A nanobody against the sulfurtransferase subunit TusB

The surface of TusB covered by this nanobody consists of short stretches of two strands, flanked by helices and loops, and mixes hydrophobic side chains with lysines and acidic groups. The target is the TusB subunit of a sulfurtransferase complex from Simiduia. All structures and outcomes described here are computed, with each predicted complex judged at its interface, and none is measured.

Target sequence: MTTLHIVSKSLANADVQIALVTAQKKDAIVLIGDAVYALFDKSTIETKAKIFALSPDLNARGLDISTDTIQTIVELVDYAGFVKLTESHHPIVSWY

Starting nanobody: QVQLQESGGGLVQAGGSLRLSCAASGSDFDEYTFGWYRQAPGKQRELLASINSVGYENYADSVKDRFTISRDNAKNTVYLQINSLKPEDTAVYYCNSRDFYVSPEPEEYWGQGTQVTVSS

The predicted pose of the binder on its target:
């Protein structure tokens, strides 16, 4: 199973945390909207899955992770990369 | 485990071009982010360009007009096209691969490097 979790709400939310800790290595989590703020509170991030962040949403909020250690565990995606994630994972689950 | 082999370096006149290749073996190529770095003698190694698992490209400002990174997942190869070369581009060029996982700890691998020498 290769689930894509699309997260737009706080990672501190209990059901999002359950999804993070139960996710498998081939699963993916993409942070969009205000969820990109989680990159600045690493204590909410514990998962086996790959973490992606939508770069337009970081840019819209004036956020820059280029000097932060989080950049060693988070991949950026643009809209095209986001579409690729939705094409390569099943099922897709949204957390909003 | 990933093993990386760079090629395509050499001596070139200023204004010239080279295409560097990085062949990867021993892993799931599609899941890795690849980067090209360079290091001139006495200087720190600097990131030039990276391309992640979904094709997102990033470039250092100093080279974004002249360098292009690409990947060919069918050939397990990453490329760096380097154009309009200047003597200050003289360096050893390194390919790097890394995964992006919180747990277990991220893995990072380096090639041995390929020398690029730009003459005036």
């Amino acid at each position: 199973m290769t689930t894509l979790h699309i997260v737009s709400k706080s990672l501190a939310n209990a059901d999002v945390q359950i999804a993070l800790v139960t996710a498998q290595k081939k699963d993916a989590i993409v942070l969009i909207g205000d969820a990109v703020y989680a990159l600045f509170d690493k204590s909410t991030i514990e998962t086996k899955a790959k973490i992606f962040a939508l770069s337009p949403d970081l840019n819209a909020r004036g956020l820059d992770i280029s000097t932060d250690t989080i950049q060693t565990i988070v991949e950026l995606v643009d809209y095209a990369g986001f579409v690729k994630l939705t094409e390569s994972h099943h099922p897709i689950v949204s957390w909003y | 485990q990933v093993q990386l082999q760079e090629s395509g370096g050499g001596l070139v006149q200023a204004g010239g071009s080279l295409r560097l290749s990085c062949a990867a073996s021993g892993s799931d190529f599609d899941e890795y982010t690849f980067g090209w770095y360079r290091q001139a003698p006495g200087k720190q190694r600097e990131l030039l360009a990276s391309i992640n698992s979904v094709g997102y490209e990033n470039y250092a400002d100093s080279v974004k007009d002249r360098f292009t990174i690409s990947r060919d997942n069918a050939k397990n190869t990453v490329y760096l096209q380097i154009n309009s070369l200047k003597p200050e581009d003289t360096a050893v060029y390194y390919c790097n691969s890394r995964d992006f996982y919180v747990s277990p700890e991220p893995e990072e691998y380096w090639g041995q490097g390929t020398q690029v020498t730009v003459s005036s």

Residues are numbered sequentially along each chain, without an antibody numbering scheme. At the start, the binder's CDR1 loop lies against target Lys26, Lys50 and Glu75. CDR2 follows the strand from Glu75 to Val77, and CDR3 reaches Lys25, Ala49, Lys50, Thr72 and Ile73. Each round makes changes to the binder and compares the result with the incumbent, the best design so far.

Round 1. The variant p.Ser53Asn + p.Tyr56Glu + p.Phe100Gly + p.Pro106Leu underperforms the starting design in silico by a wide margin. In that design, binder Ser53 hydrogen-bonds to target Glu75, Tyr56 rests against target Ser55, Leu76, Val77 and Asp78, and Phe100 covers target Thr72, Ile73 and Glu75. The variant cannot be placed reliably. Removing two rings and introducing an acid near target Asp78 are plausible causes, though neither is tested alone.

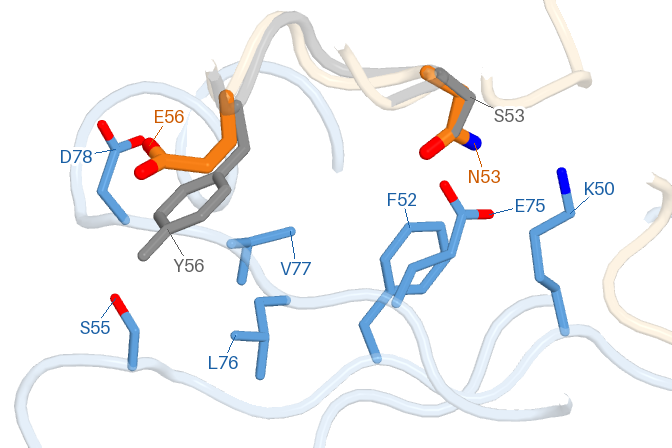
Changes p.Tyr56Glu and p.Ser53Asn, laid onto the earlier pose near target Glu75 to Asp78, with old side chains gray, new ones orange and target residues blue. Only one of the repeated predictions is pictured each time, with dashes for its possible hydrogen bonds; the text goes by what most predictions agree on, which may be fewer bonds.

Round 2. With p.Val54Tyr + p.Tyr101Arg, the binder underperforms in silico, and its position becomes uncertain. The incumbent's Val54 sits in a hydrophobic patch formed by target Phe52, Val77, Gly81 and Leu85, where tyrosine may be an awkward fit. Binder Tyr101 lies along target Lys25, Ala49 and Lys50, so arginine would bring positive charge to an already positive site.

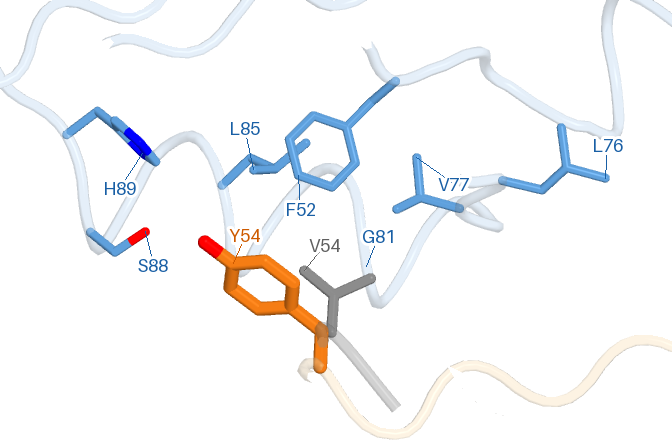
Change p.Val54Tyr beside target Phe52, Val77, Gly81 and Leu85.

Round 3. The pair p.Val54Asn + p.Phe100Leu underperforms heavily in silico, again without a dependable model of the complex. Asparagine would put a polar amide into the hydrophobic patch that binder Val54 occupies, probably at a cost in desolvation. Leucine keeps binder position 100 nonpolar but alters the shape presented to target Thr72 and Ile73. Their shares of the loss cannot be separated.

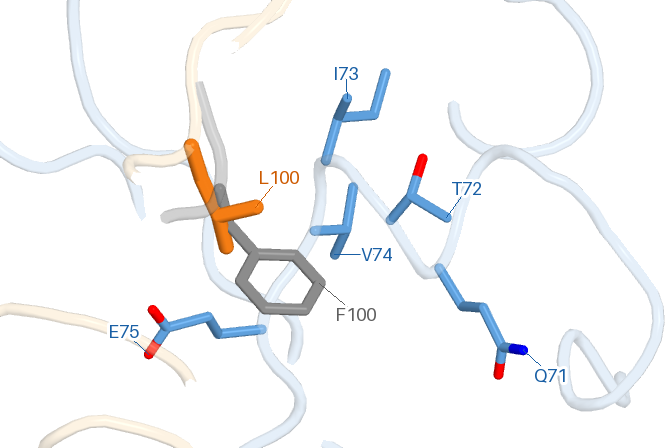
Change p.Phe100Leu beside target Thr72, Ile73 and Glu75.

Round 4. The combination p.Gly55Asp + p.Ser103Asp + p.Pro104Glu outperforms the incumbent in silico and replaces it. Binder positions 55 and 104 previously make no lasting contact. Now Asp55 forms a salt bridge with target Lys84, and Glu104 forms one with target Lys25, while Asp103 only grazes target Thr47 and Lys48. The unchanged binder Asp99 also pairs with target Lys50. Charge complementarity appears to outweigh the contacts lost, which include the hydrogen bond from binder Thr33 to target Glu75.

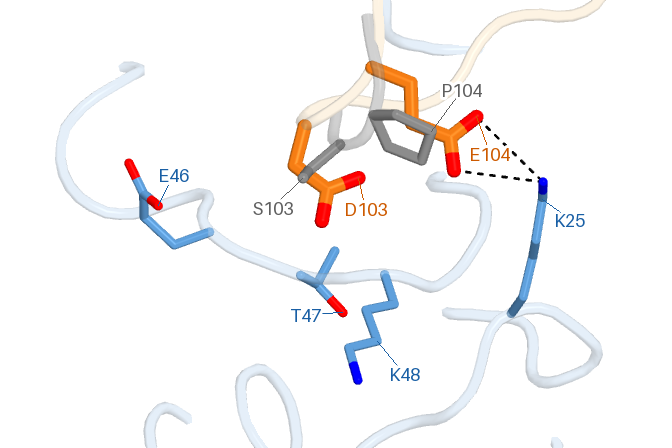
Changes p.Ser103Asp and p.Pro104Glu near target Lys25, Thr47 and Lys48.

Round 5. Next comes p.Asn52Ser + p.Val54Ser + p.Tyr101Met + p.Glu104Asp, which underperforms severely in silico and leaves the binding geometry unresolved. Every replacement is smaller than the residue it displaces. Serine may be too short to keep the hydrogen bond from binder Asn52 to the backbone of target Leu76, and too polar to stand in for Val54. The binder also gives up the Tyr101 ring and shortens the acid that reaches target Lys25.

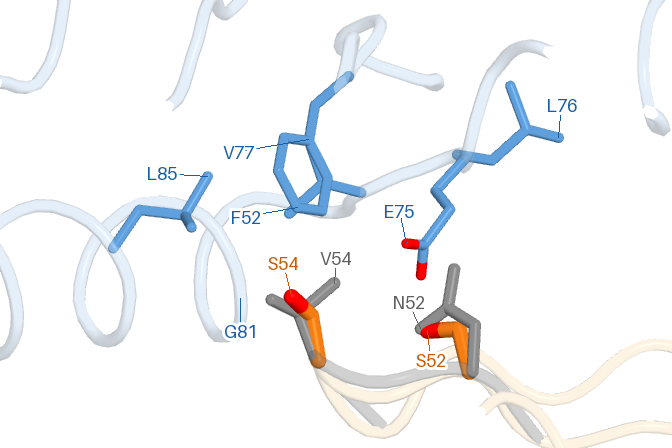
Changes p.Val54Ser and p.Asn52Ser, laid onto the earlier pose near target Phe52, Leu76, Val77 and Leu85.

Round 6. Carrying p.Phe34Met + p.Ser53Thr + p.Phe100Ile + p.Val102Pro, the design outperforms the incumbent in silico, and all four changes go forward. Binder Thr53 retains serine's hydrogen bonds to target Glu75 and adds packing against it. Ile100 trades phenylalanine's contact with target Thr72 for Val74 and Glu75, keeps Ile73, and makes a backbone hydrogen bond to Lys50. Binder Pro102 nestles among target Ile45, Thr47 and Ile51, where valine touched Ile45 and Ile73, and its ring may also steady CDR3. Binder position 34 stays clear of the target. The gain belongs to the set as a whole.

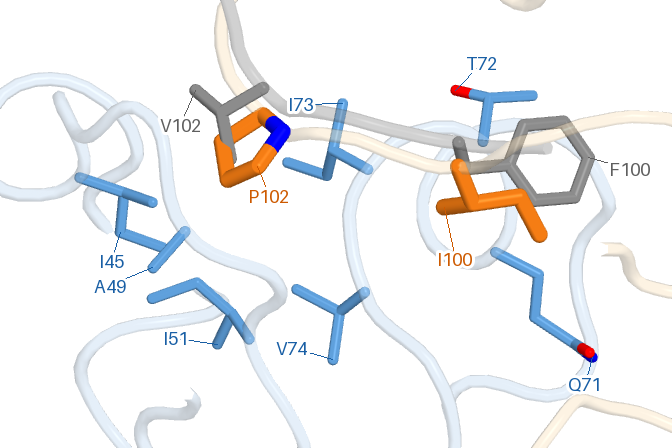
Changes p.Phe100Ile and p.Val102Pro beside target Ile45, Ile51, Ile73 and Val74.

Round 7. The double change p.Tyr101Asp + p.Pro102Met underperforms by a large margin in silico. Binder Asp101 abandons the site at target Lys25, Ala49 and Lys50 and merely brushes Thr72. Binder Met102 reaches target Ile45 and Ile73 but loses Thr47 and Ile51. Although nearby lysines might seem to invite an acid, the site appears to favor a broad ring that can lie along their aliphatic stems.

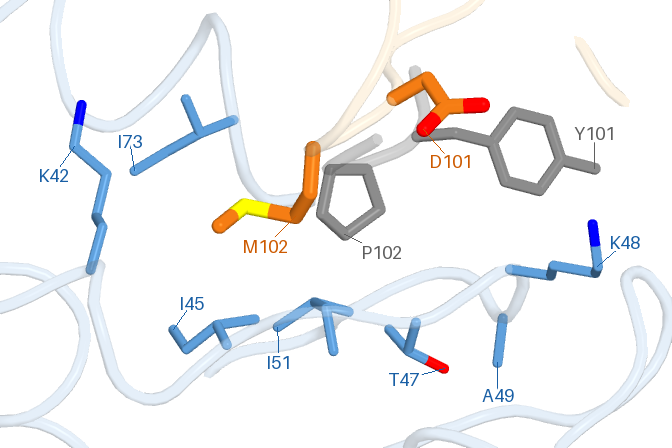
Changes p.Pro102Met and p.Tyr101Asp near target Ile45, Thr47, Ala49 and Ile51.

Round 8. In silico, p.Tyr56Ser + p.Ile100Asp + p.Tyr101Trp + p.Pro102Asp underperforms drastically, and no trustworthy placement emerges. Binder Ile100 and Pro102 both meet target isoleucines, which are poor partners for carboxylates, and serine offers little of the surface that Tyr56 lays against target Leu76 and Val77. Amid such disruption, the merit of tryptophan at binder position 101 remains unknown.

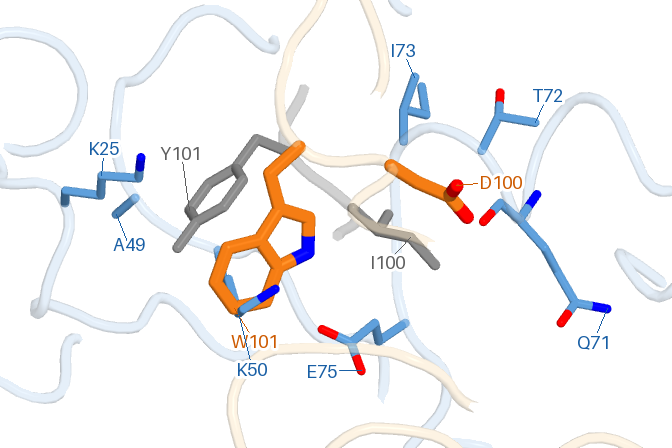
Changes p.Tyr101Trp and p.Ile100Asp, laid onto the earlier pose near target Lys25, Lys50 and Ile73.

Round 9. A binder with p.Thr53Val + p.Ile100Tyr underperforms the incumbent in silico. Valine resembles threonine in shape but lacks its hydroxyl, and binder residue 53 loses its hydrogen bonds to target Glu75, touching Phe52 instead. Binder Tyr100 leans on target Thr72, giving up isoleucine's packing and the backbone bond to Lys50. Both changes thus remove polar links to the target's strands, a likely source of the decline.

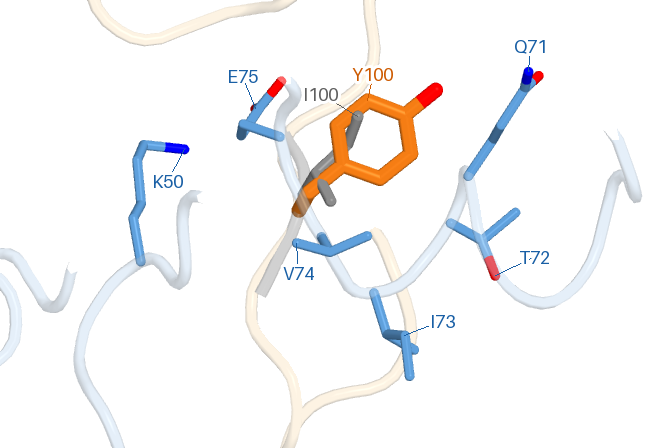
Change p.Ile100Tyr near target Lys50, Thr72 and Ile73.

Round 10. The variant p.Thr33Val + p.Asn58Lys outperforms in silico and becomes the incumbent. Binder Thr33 has by now only a marginal contact with target Glu75, whereas valine packs against it. Binder Lys58 keeps the hydrogen bond to target Gln71 that asparagine made, and Tyr56 regains contact with target Asp78. Closer packing may explain the gain: a hydroxyl seems dispensable at binder position 33, where it no longer makes a hydrogen bond.

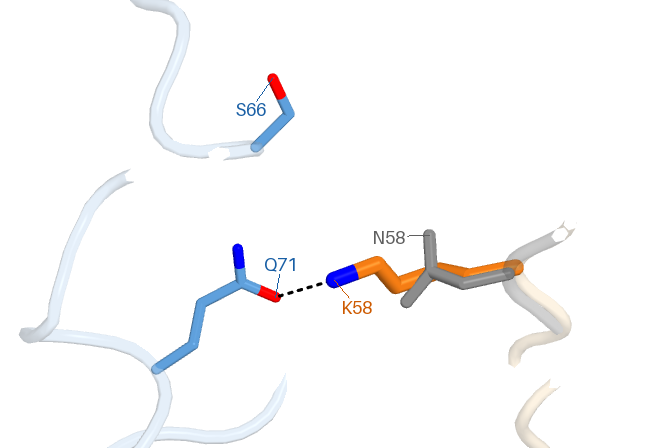
Change p.Asn58Lys near target Ser66 and Gln71.

Round 11. The set p.Val33Thr + p.Asn52Met + p.Tyr56Asp + p.Pro106Ala underperforms sharply in silico, with no credible arrangement of the two chains. Methionine lacks the amide with which binder Asn52 can bond to the backbone of target Leu76. Aspartate at binder position 56 removes the ring and would face target Asp78, much like the glutamate of round 1. These seem likelier causes than restoring binder Thr33 or replacing Pro106, which scarcely meets the target.

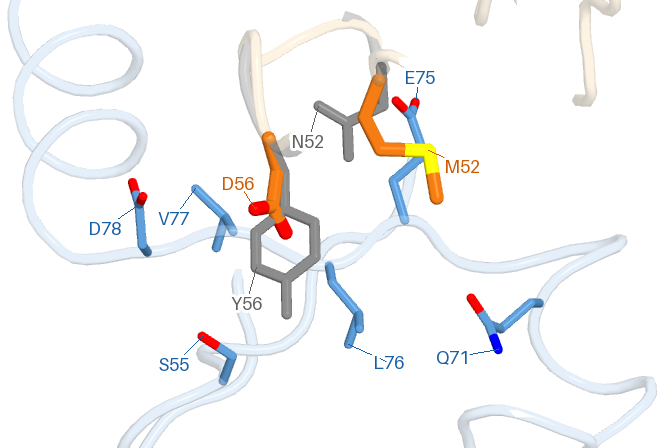
Changes p.Tyr56Asp and p.Asn52Met, laid onto the earlier pose near target Glu75 to Asp78.

Round 12. With p.Thr53Ser + p.Asp55Glu + p.Asp103Tyr, the design underperforms in silico. The polar links at the changed positions survive: binder Ser53 still bonds to target Glu75, and Glu55 still pairs with target Lys84. However, binder residues 52 and 53 both stop packing against Glu75, and Tyr103 contacts target Glu46 in place of Thr47. The loss may reflect threonine's missing methyl group, the removal of an acid from CDR3, or both.

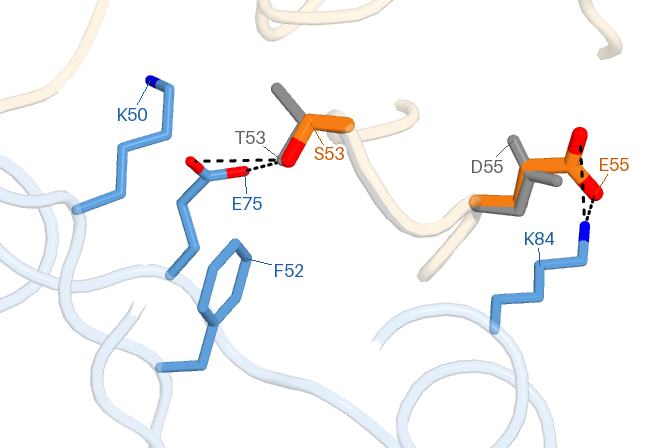
Changes p.Thr53Ser and p.Asp55Glu near target Glu75 and Lys84.

Round 13. The combination p.Val54Phe + p.Asp55Glu + p.Ile100Tyr + p.Tyr101Glu underperforms greatly in silico. Binder Phe54 extends valine's contacts to target Gly81 and Lys84, but Glu55 makes no salt bridge. Binder Tyr100 hydrogen-bonds to the backbone of target Thr72 and Ile73 instead of Lys50, and Glu101 only skims the lysines that tyrosine lay along. Contacts shift elsewhere too, with binder Tyr37 replacing Lys58 as the partner of target Gln71. The bulkier residues may displace the binder, and the new contacts evidently do not compensate.

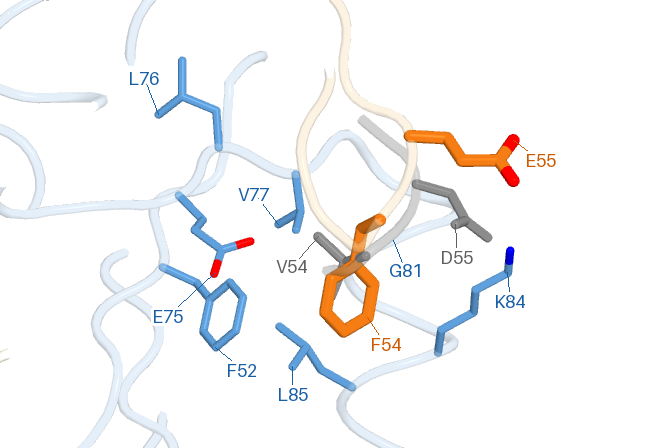
Changes p.Val54Phe and p.Asp55Glu beside target Phe52, Val77, Lys84 and Leu85.

Round 14. For p.Thr53Phe + p.Asp55Glu + p.Tyr56Phe + p.Tyr101Ser, the result is a design that underperforms by a long way in silico. Binder Phe56 preserves tyrosine's contacts, and Glu55 keeps the bridge to target Lys84. Binder Phe53, however, turns from target Glu75 to Phe52 and Leu85, while Ser101 exchanges the ring's packing for a hydrogen bond to the backbone of target Lys48. Positions 53 and 101 are therefore the likelier culprits, despite new polar contacts elsewhere.

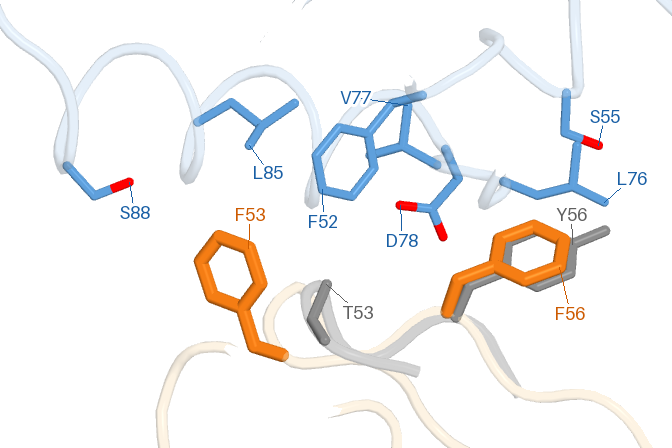
Changes p.Tyr56Phe and p.Thr53Phe near target Phe52, Val77, Asp78 and Leu85.

Round 15. The pair p.Asn52Leu + p.Ile100Val underperforms substantially in silico. Binder Val100 keeps the backbone bond to target Lys50 and touches Thr72, Ile73 and Val74. Binder Leu52 loses the hydrogen bond to target Leu76 and sits only loosely against that strand. Its neighbors slip as well: Val54 leaves target Val77, Asp55 leaves target Lys84, and Tyr56 leaves target Ser55. This suggests that Asn52 holds CDR2 in register, although the change is not isolated.

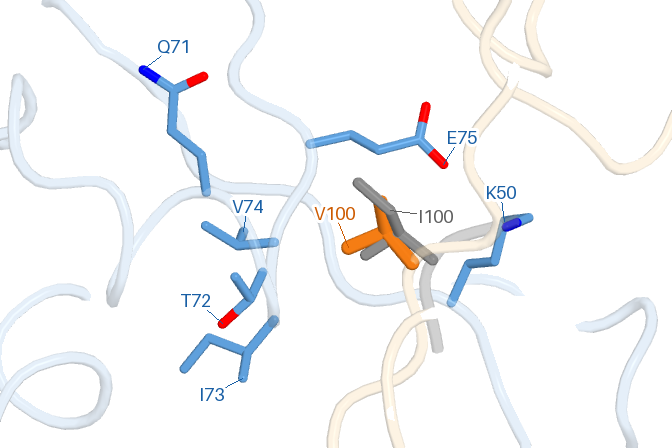
Change p.Ile100Val beside target Lys50, Thr72, Ile73 and Val74.

Round 16. The variant p.Glu57Thr + p.Glu108Asp performs on a par with the incumbent in silico and is not adopted. Neither binder position engages the target consistently, before or after, and an added contact between binder Pro106 and target Thr72 makes no evident difference.

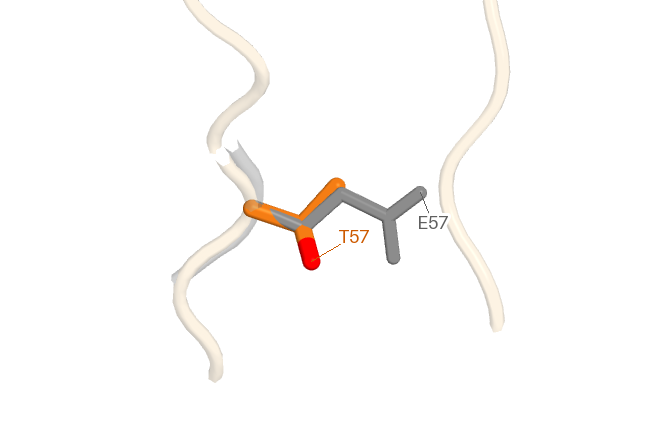
Change p.Glu57Thr, with no target residue close enough to be drawn.

The best design overall is that of round 10, which also carries the changes of rounds 4 and 6. It far outperforms the starting nanobody in silico, and its interface is predicted with confidence.

Final nanobody: QVQLQESGGGLVQAGGSLRLSCAASGSDFDEYVMGWYRQAPGKQRELLASINTVDYEKYADSVKDRFTISRDNAKNTVYLQINSLKPEDTAVYYCNSRDIYPDEEPEEYWGQGTQVTVSS

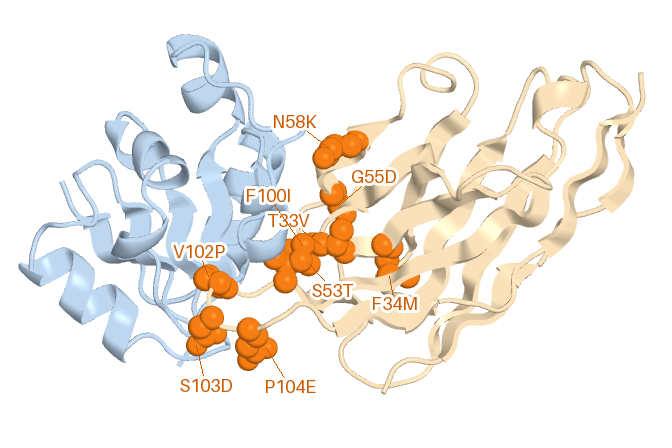
The final complex, with the target pale blue, the binder pale orange and side chains that differ from the start shown as orange spheres.

On this surface, the predictions favor a CDR2 that is hydrogen-bonded to the target's strand. Binder position 52 suits asparagine, which reaches the backbone of target Leu76, and position 53 suits a small hydroxyl residue, preferably threonine, for target Glu75. Position 54 suits a compact hydrophobe against target Phe52, Val77 and Leu85, and position 56 an aromatic ring over target Leu76 and Val77. Binder Val33 and Lys58 support this region at target Glu75 and Gln71.

In CDR3, the predictions favor isoleucine at position 100 against target Ile73, tyrosine at 101 along target Lys25 and Lys50, and proline at 102 among target Ile45, Thr47 and Ile51. Around the rim, they favor acids at binder positions 31, 55 and 104, paired with target Lys26, Lys84 and Lys25.

They disfavor acids at the binder's packing positions 56 and 100 to 102, nonpolar replacements at 52 and 53, polar or bulky residues at 54, tyrosine at 100, and loss of the tyrosine at 101. Because every round combines changes, these preferences are inferences from recurring patterns in computed models.